The target is an ABM domain-containing protein from a eukaryote.

Target sequence: MVYTLTVHLYANEDPESIPRIKAKLIEASRVYKQDKETVDWIVMQDVHDPRAFTIVERFEQESSQKYHLENPYWKTFDPYVVPLLGKPMDLRRHEELDISKEVKVPA

Starting minibinder: GTVEDYLDEEEQRIFEEIDREMKAKGRLDKFYRLFVASMLYQAYPNQEEVTEEVVEEVYERIRGKSMVEAFVIVMDFLKENGYEPRRR

Folding the sequences together gives this model.
């Protein structure tokens, strides 16, 4: 079952923070999406609030995260991004719902 | 643990550069609190366990330290409390 993280990041008021987060997220997506058993590593910026960013990290299964976690890139990614934030990240963990079969929606 | 248990020489240089930037901008303390919160959110299975009280407790251990020293202290704190760093 695909295991998915959502991470919401909010830039601080420093005008350099928005472009620095954006550039670093683009680099991180290119690096992390190549990790073994990683379905995708998607980076997004809110269309109305340029300070708001979202990462969607999709792994083939929960245990597939180990390949992402053993990539040493995080030791340069996390310390670069965290100083640019205005508040703590919001990290949520999900099992992607299986849509391969038709279901009845309860009344 | 020791610095070399967690960081190679290049990673240490990167941390030292960030430390210098945050000191120069007068943002080191705010950065350290965000860093602690980030590490806790990634290690704790339940986000509600990451309270302001826990963040401040860990921050007090790293206040006045270099970022390299702070990293080691946070990693050791997580292990002492039964958490896998970056468990996610």
């Amino acid at each position: 079952m695909v295991y998915t993280l959502t991470v919401h990041l909010y830039a601080n008021e420093d005008p350099e923070s928005i472009p620095r987060i954006k550039a670093k997220l683009i680099e991180a997506s290119r690096v992390y999406k190549q990790d073994k058993e990683t379905v995708d590593w998607i980076v997004m910026q809110d269309v109305h609030d340029p300070r708001a960013f979202t990462i969607v990290e999709r792994f083939e299964q929960e245990s597939s995260q180990k390949y992402h976690l053993e990539n040493p890139y995080w030791k340069t990614f996390d310390p670069y991004v965290v100083p640019l934030l205005g508040k703590p990240m919001d990290l949520r963990r999900h099992e992607e719902l299986d849509i391969s079969k038709e279901v009845k929606v309860p009344a | 643990g020791t610095v070399e248990d967690y960081l190679d020489e290049e990673e240490q240089r990167i941390f030292e550069e960030i430390d210098r930037e945050m000191k120069a901008k007068g943002r080191l303390d705010k950065f350290y609190r965000l860093f602690v919160a980030s590490m806790l959110y990634q290690a704790y299975p339940n986000q509600e366990e990451v309270t302001e009280e826990v963040v401040e407790e860990v921050y007090e251990r790293i206040r006045g330290k270099s970022m390299v020293e702070a990293f080691v202290i946070v990693m050791d704190f997580l292990k002492e409390n039964g958490y896998e760093p970056r468990r996610r």

However plausible they look, all structures and binding effects here were computed, not measured.

The first mutant carried Y41R in helix 2 of the binder, where the tyrosine rested against target P88 and hydrogen-bonded through its backbone to target R93. The predicted effect on binding was neutral. Arginine kept both contacts and added a hydrogen bond to the backbone of target M89, which binder Q42 now touched too. The ring seemed dispensable, but the starting design stayed.

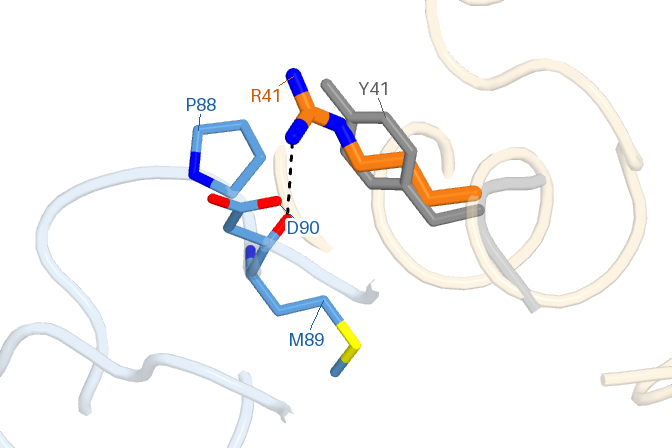
Y41R beside target P88, M89 and D90, with the old side chain gray, the new one orange and target residues blue. Each close-up shows one of several predicted models, with close polar atoms joined by dashes; the text follows the consensus of the predictions, so the two can differ.

The next mutant combined E11W, E21Y and A37P. In helix 1, E11 and E21 formed salt bridges with target K75 and R20, while A37 in helix 2 touched target P88. With these edits in place, predicted binding was far weaker than for the starting design, and no reliable bound arrangement emerged. Removing two charge pairs or putting proline in a helix could each have been responsible.

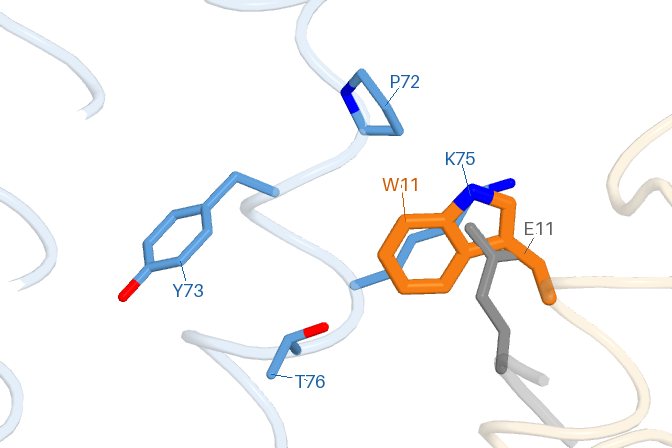
E11W near target P72, Y73, K75 and T76.

Q47L changed a loop glutamine that lay against target L91 and hydrogen-bonded to its backbone. Here the computed affinity slipped. Leucine found no lasting contact, and binder R86 and R88 lost their packing against target L69 and L5, respectively. The amide probably tethered this loop through a bond that a hydrocarbon side chain cannot make.

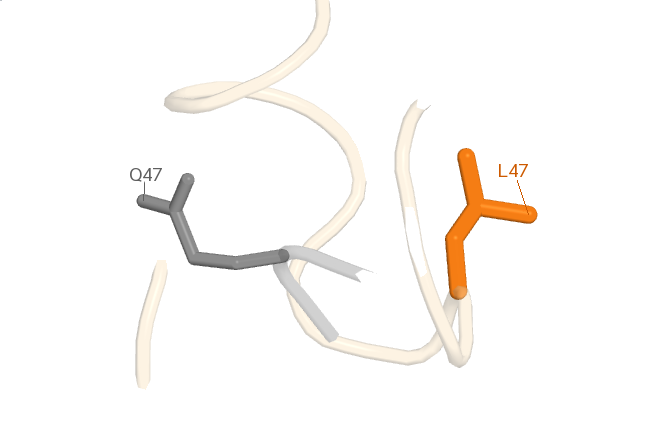
Q47L, with the old binder laid onto the new pose and no target residue close enough to draw.

R88V altered the binder's C-terminal residue. That arginine paired with target E57, hydrogen-bonded to target H68, leaned on target L5 and L69, and bonded through its backbone to target Y3, Q65 and R93. The edit cost predicted affinity, and the binder could not be placed with confidence. A short, uncharged valine presumably could not replace such a long polar anchor.

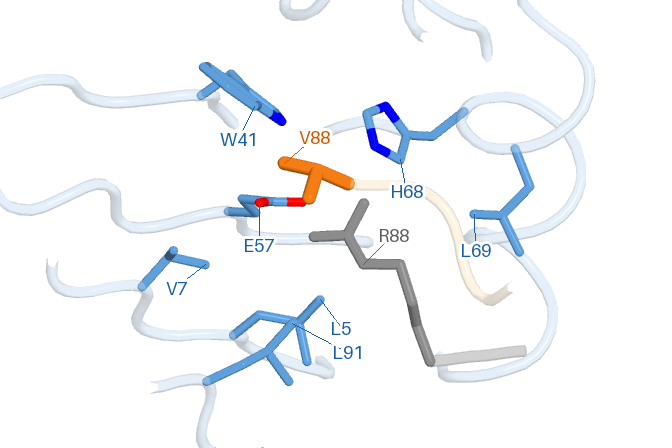
R88V laid onto the earlier design's pose, among target residues including L5, E57, H68 and L69.

E21D, F35M and Q42V came together. E21 paired with target R20, and in helix 2, F35 grazed target V82 while Q42 hydrogen-bonded to target D78. According to the model, the combination likely diminished binding greatly. No dependable complex was available to inspect, so lost polar contacts and altered helix 2 packing both remained possible causes.

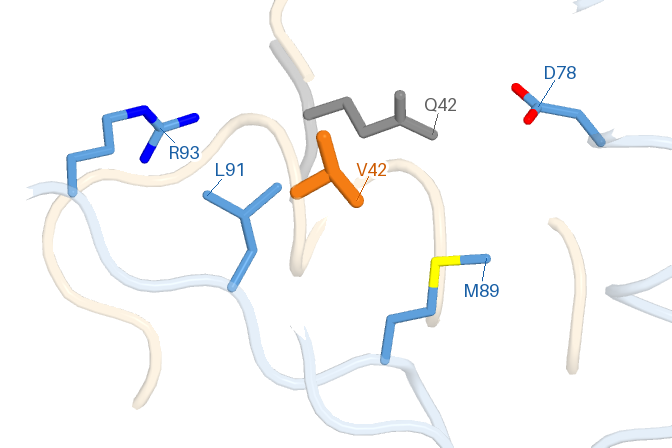
Q42V near target D78, M89, L91 and R93.

Y6F removed the hydroxyl from a loop residue whose backbone hydrogen-bonded to target K75. The edit was computed to be neutral for binding. The bond survived, as one would expect of a main-chain contact, and the starting sequence remained the best design so far.

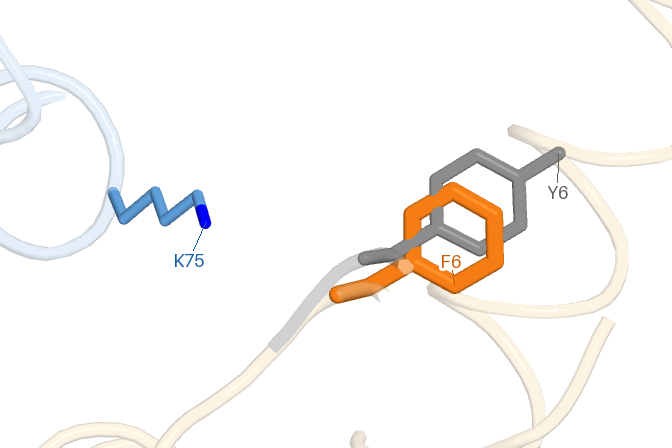
Y6F beside target K75.

Another mutant joined I18F, R27Q and P45Y. I18 in helix 1 sat against target P79, R27 in helix 2 formed a salt bridge with target D14, and the loop residue P45 brushed target R93. With all three in place, modelled binding was weaker than for the best design so far. The binder's placement became uncertain, so the lost charge could not be told apart from the added bulk as a cause.

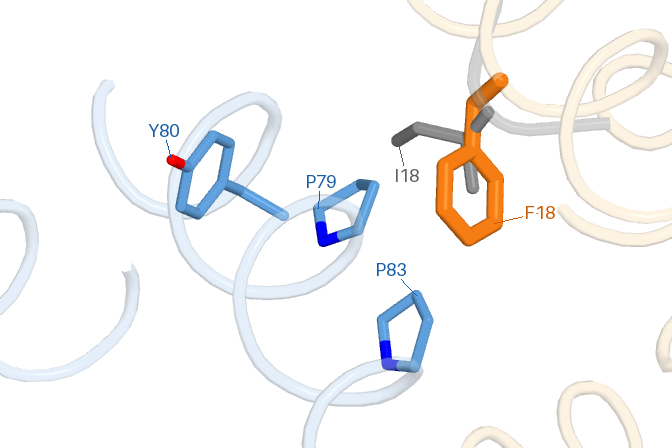
I18F near target P79, Y80 and P83.

M67I replaced a helix 4 methionine that touched target P79. Predicted affinity climbed, and the edit was carried forward. Isoleucine made no consistent contact with the target, so the contacts did not explain the gain. An effect on the binder's own packing was one possibility.

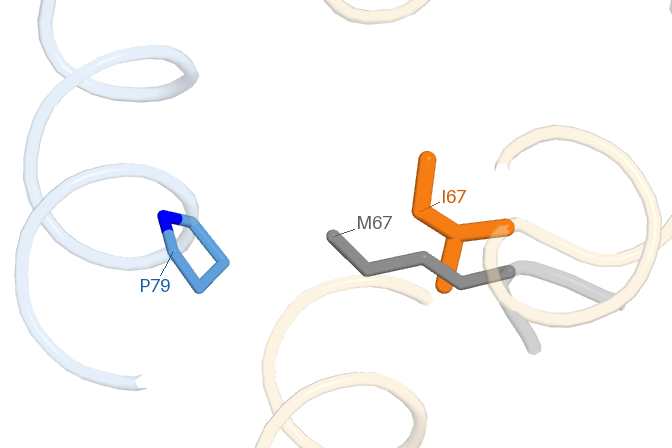
M67I with target P79.

On that new background, R86Y changed a loop arginine lying against target W74. Affinity was lost in the prediction. Tyrosine kept that contact, reached target L69 and hydrogen-bonded to target D78, but binder R88 lost its backbone bond to target R93. Fitting the ring may have pulled the neighboring anchor out of position.

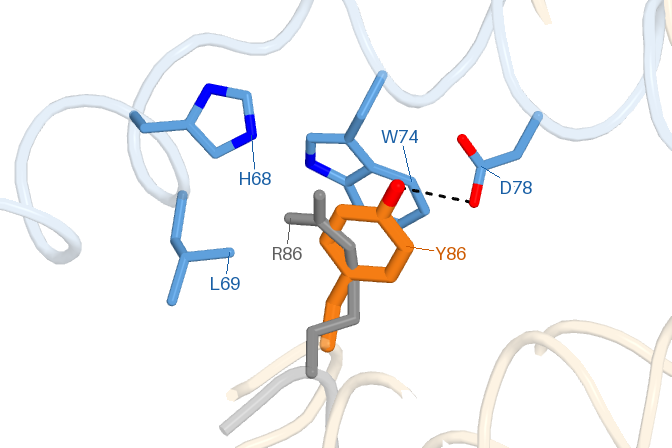
R86Y among target H68, L69, W74 and D78.

S38R enlarged a helix 2 serine that only skimmed target V82 and M89. The model suggested that this likely diminished binding. Arginine packed against both and formed a salt bridge with target D78, yet binder R88 lost its backbone bonds to target Y3 and R93. The local gains apparently did not repay the disturbance at the tail.

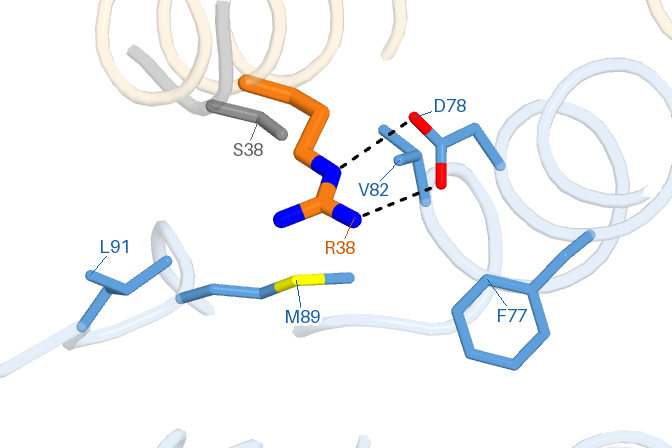
S38R among target F77, D78, V82, M89 and L91.

L34Y, also in helix 2, replaced a leucine nestled against target L85, K87 and P88. Its computed effect was unfavorable for binding. Tyrosine gave up target L85 for packing and a hydrogen bond at the backbone of target G86, keeping the other contacts, while binder S38 settled against target M89. The more compact leucine probably suited this target loop better.

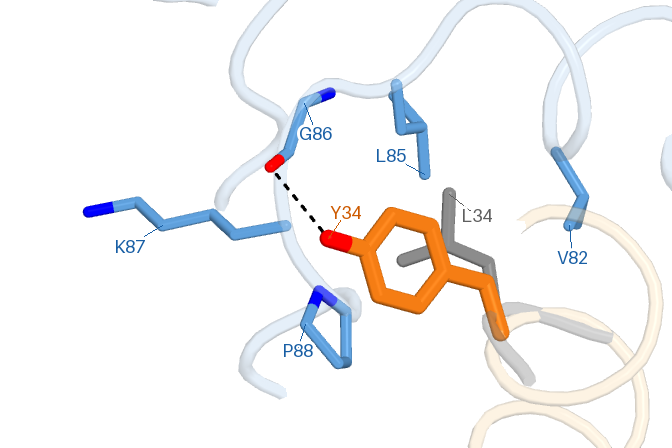
L34Y beside target V82, L85, G86, K87 and P88.

I14Y, Y41F and Y44L were tried together. At this stage I14 in helix 1 scarcely reached target T76, Y41 lay against target M89, and both Y41 and the loop residue Y44 made backbone bonds to target R93. With these edits, binding was predicted to be stronger than for the best design so far, and all three were kept alongside M67I.

Y14 now covered target T76 and P79, while F41 and L44 retained their predecessors' contacts. Binder F15 gained packing against target K75, although binder R88 lost its backbone bond to target R93. Broader contact along helix 1 was a plausible explanation, but none of these edits was tested alone.

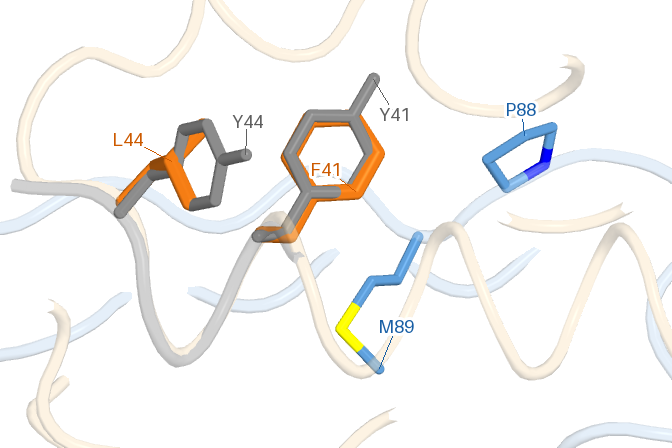
Y41F and Y44L with target P88 and M89.

F35E put an acid in helix 2, where phenylalanine made only glancing contact with target V82. Modelled affinity fell sharply. Glutamate touched that valine just as lightly, but binder L7 and F15 both came away from target K75. The ring may have supported the binder's own hydrophobic core, where a charge would be costly.

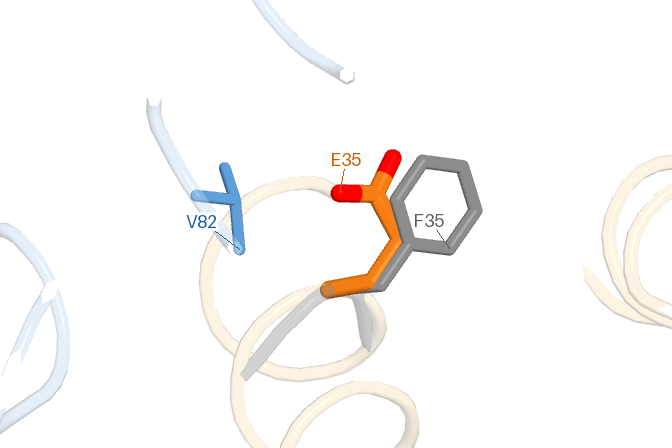
F35E beside target V82.

R86Y was then tried on the updated design, whose arginine still rested on target W74. As a result, predicted affinity dropped. Tyrosine added target L69 and binder F41 reached target L91, but binder R88 lost its hold on target Y3 and L5 and sat near the like charge of target K75. Again the ring seemed to unsettle the terminal anchor.

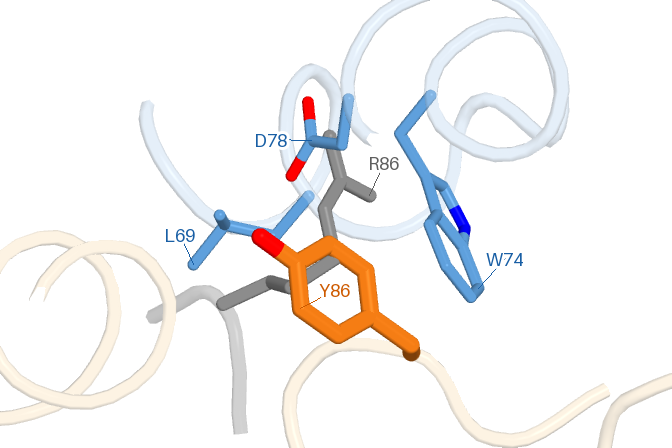
R86Y near target L69, W74 and D78, with the old binder laid onto the new pose.

The next mutant combined Y14V, S38R and R86Y. Y14 lay across target T76 and P79, S38 grazed target V82 and M89, and R86 touched target W74. By the model's account, binding likely weakened a great deal. V14 and Y86 kept those partners and R38 again paired with target D78, but binder L44 and R88 lost backbone bonds to target R93 and Y3, and binder Q47 left target R92. Two of the edits had already been unfavorable singly, so valine's share was unclear.

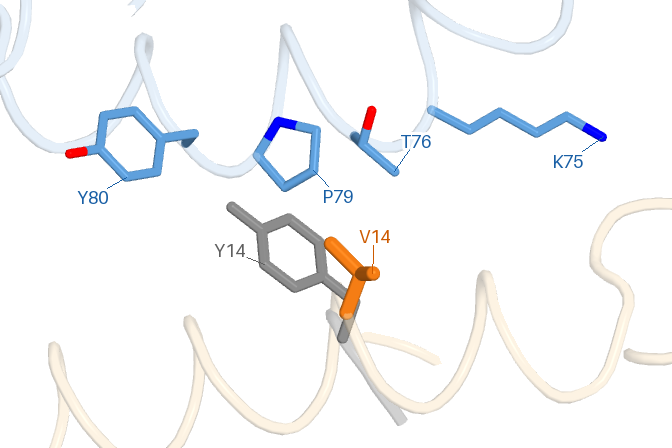
Y14V near target K75, T76, P79 and Y80.

I67F revisited helix 4, where isoleucine had no regular partner on the target. The predicted effect was neutral, and isoleucine stayed. Phenylalanine reached target P79 and binder R27 packed against target D14, but binder Y14 and R88 lost contact with target P79 and L69, respectively. The gains and losses may simply have cancelled.

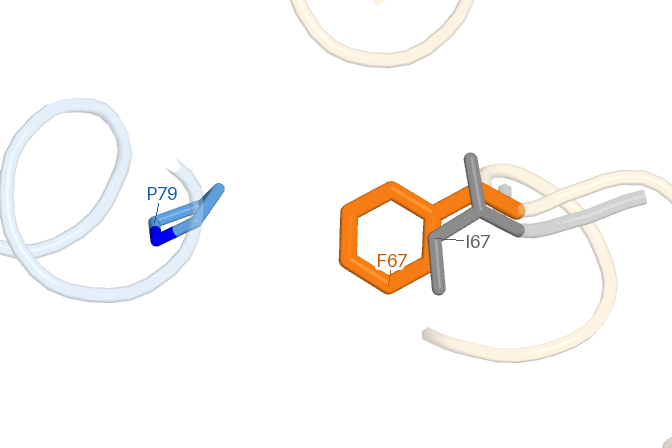
I67F with target P79.

F41S removed the ring from a helix 2 residue that touched target M89 and made a backbone bond to target R93. With serine in place, computed binding was stronger than for the best design so far, and the edit was kept. Both contacts persisted, while binder S38 met target M89, binder Q47 met target D90, and the backbone of binder P45 bonded to target R93. Since arginine had earlier been neutral here, small size probably mattered more than polarity, letting the binder settle against the target's strand.

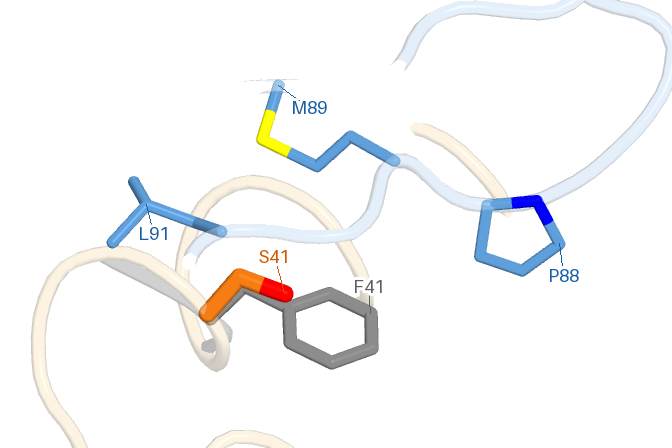
F41S beside target P88, M89 and L91.

The best design overall carried I14Y, Y41S, Y44L and M67I. It was predicted to bind far better than the start, with a confidently modelled interface.

Final sequence: GTVEDYLDEEEQRYFEEIDREMKAKGRLDKFYRLFVASMLSQALPNQEEVTEEVVEEVYERIRGKSIVEAFVIVMDFLKENGYEPRRR

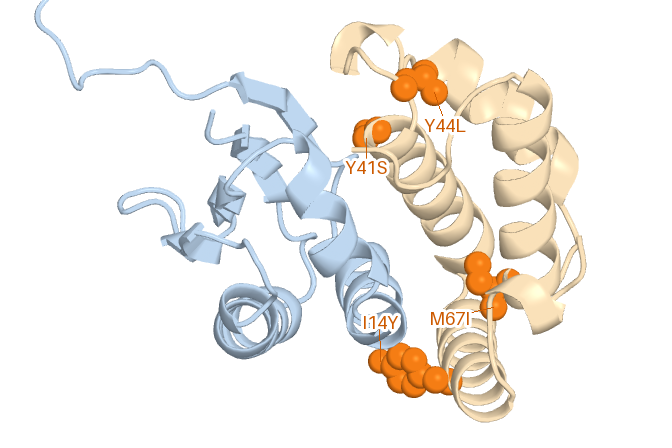
The whole final complex, with the target pale blue, the binder pale orange and side chains that differ from the start as orange spheres.

For this target, the predictions favored nonpolar and aromatic side chains at binder positions 14, 15, 18, 22 and 31, covering the target's helical surface from K75 to P83, with leucine at 34 against the adjoining loop. Binder E11 and R27 supplied complementary charges for target K75 and D14. Along the target's D90 to R93 strand, the preference was for a small residue at binder position 41, backbone bonds from 41, 44 and 45, and a hydrogen-bonding glutamine at 47. Arginine was favored at binder positions 86 and 88, the latter reaching target E57 and H68, and isoleucine at 67 despite its lack of a lasting contact.

The predictions argued against a negative charge at binder position 35, tyrosine at 34 or 86, arginine at 38, and aliphatic replacements at 47 or 88. Extra contacts at an edited site often came with weaker predicted binding when backbone hydrogen bonds elsewhere were lost.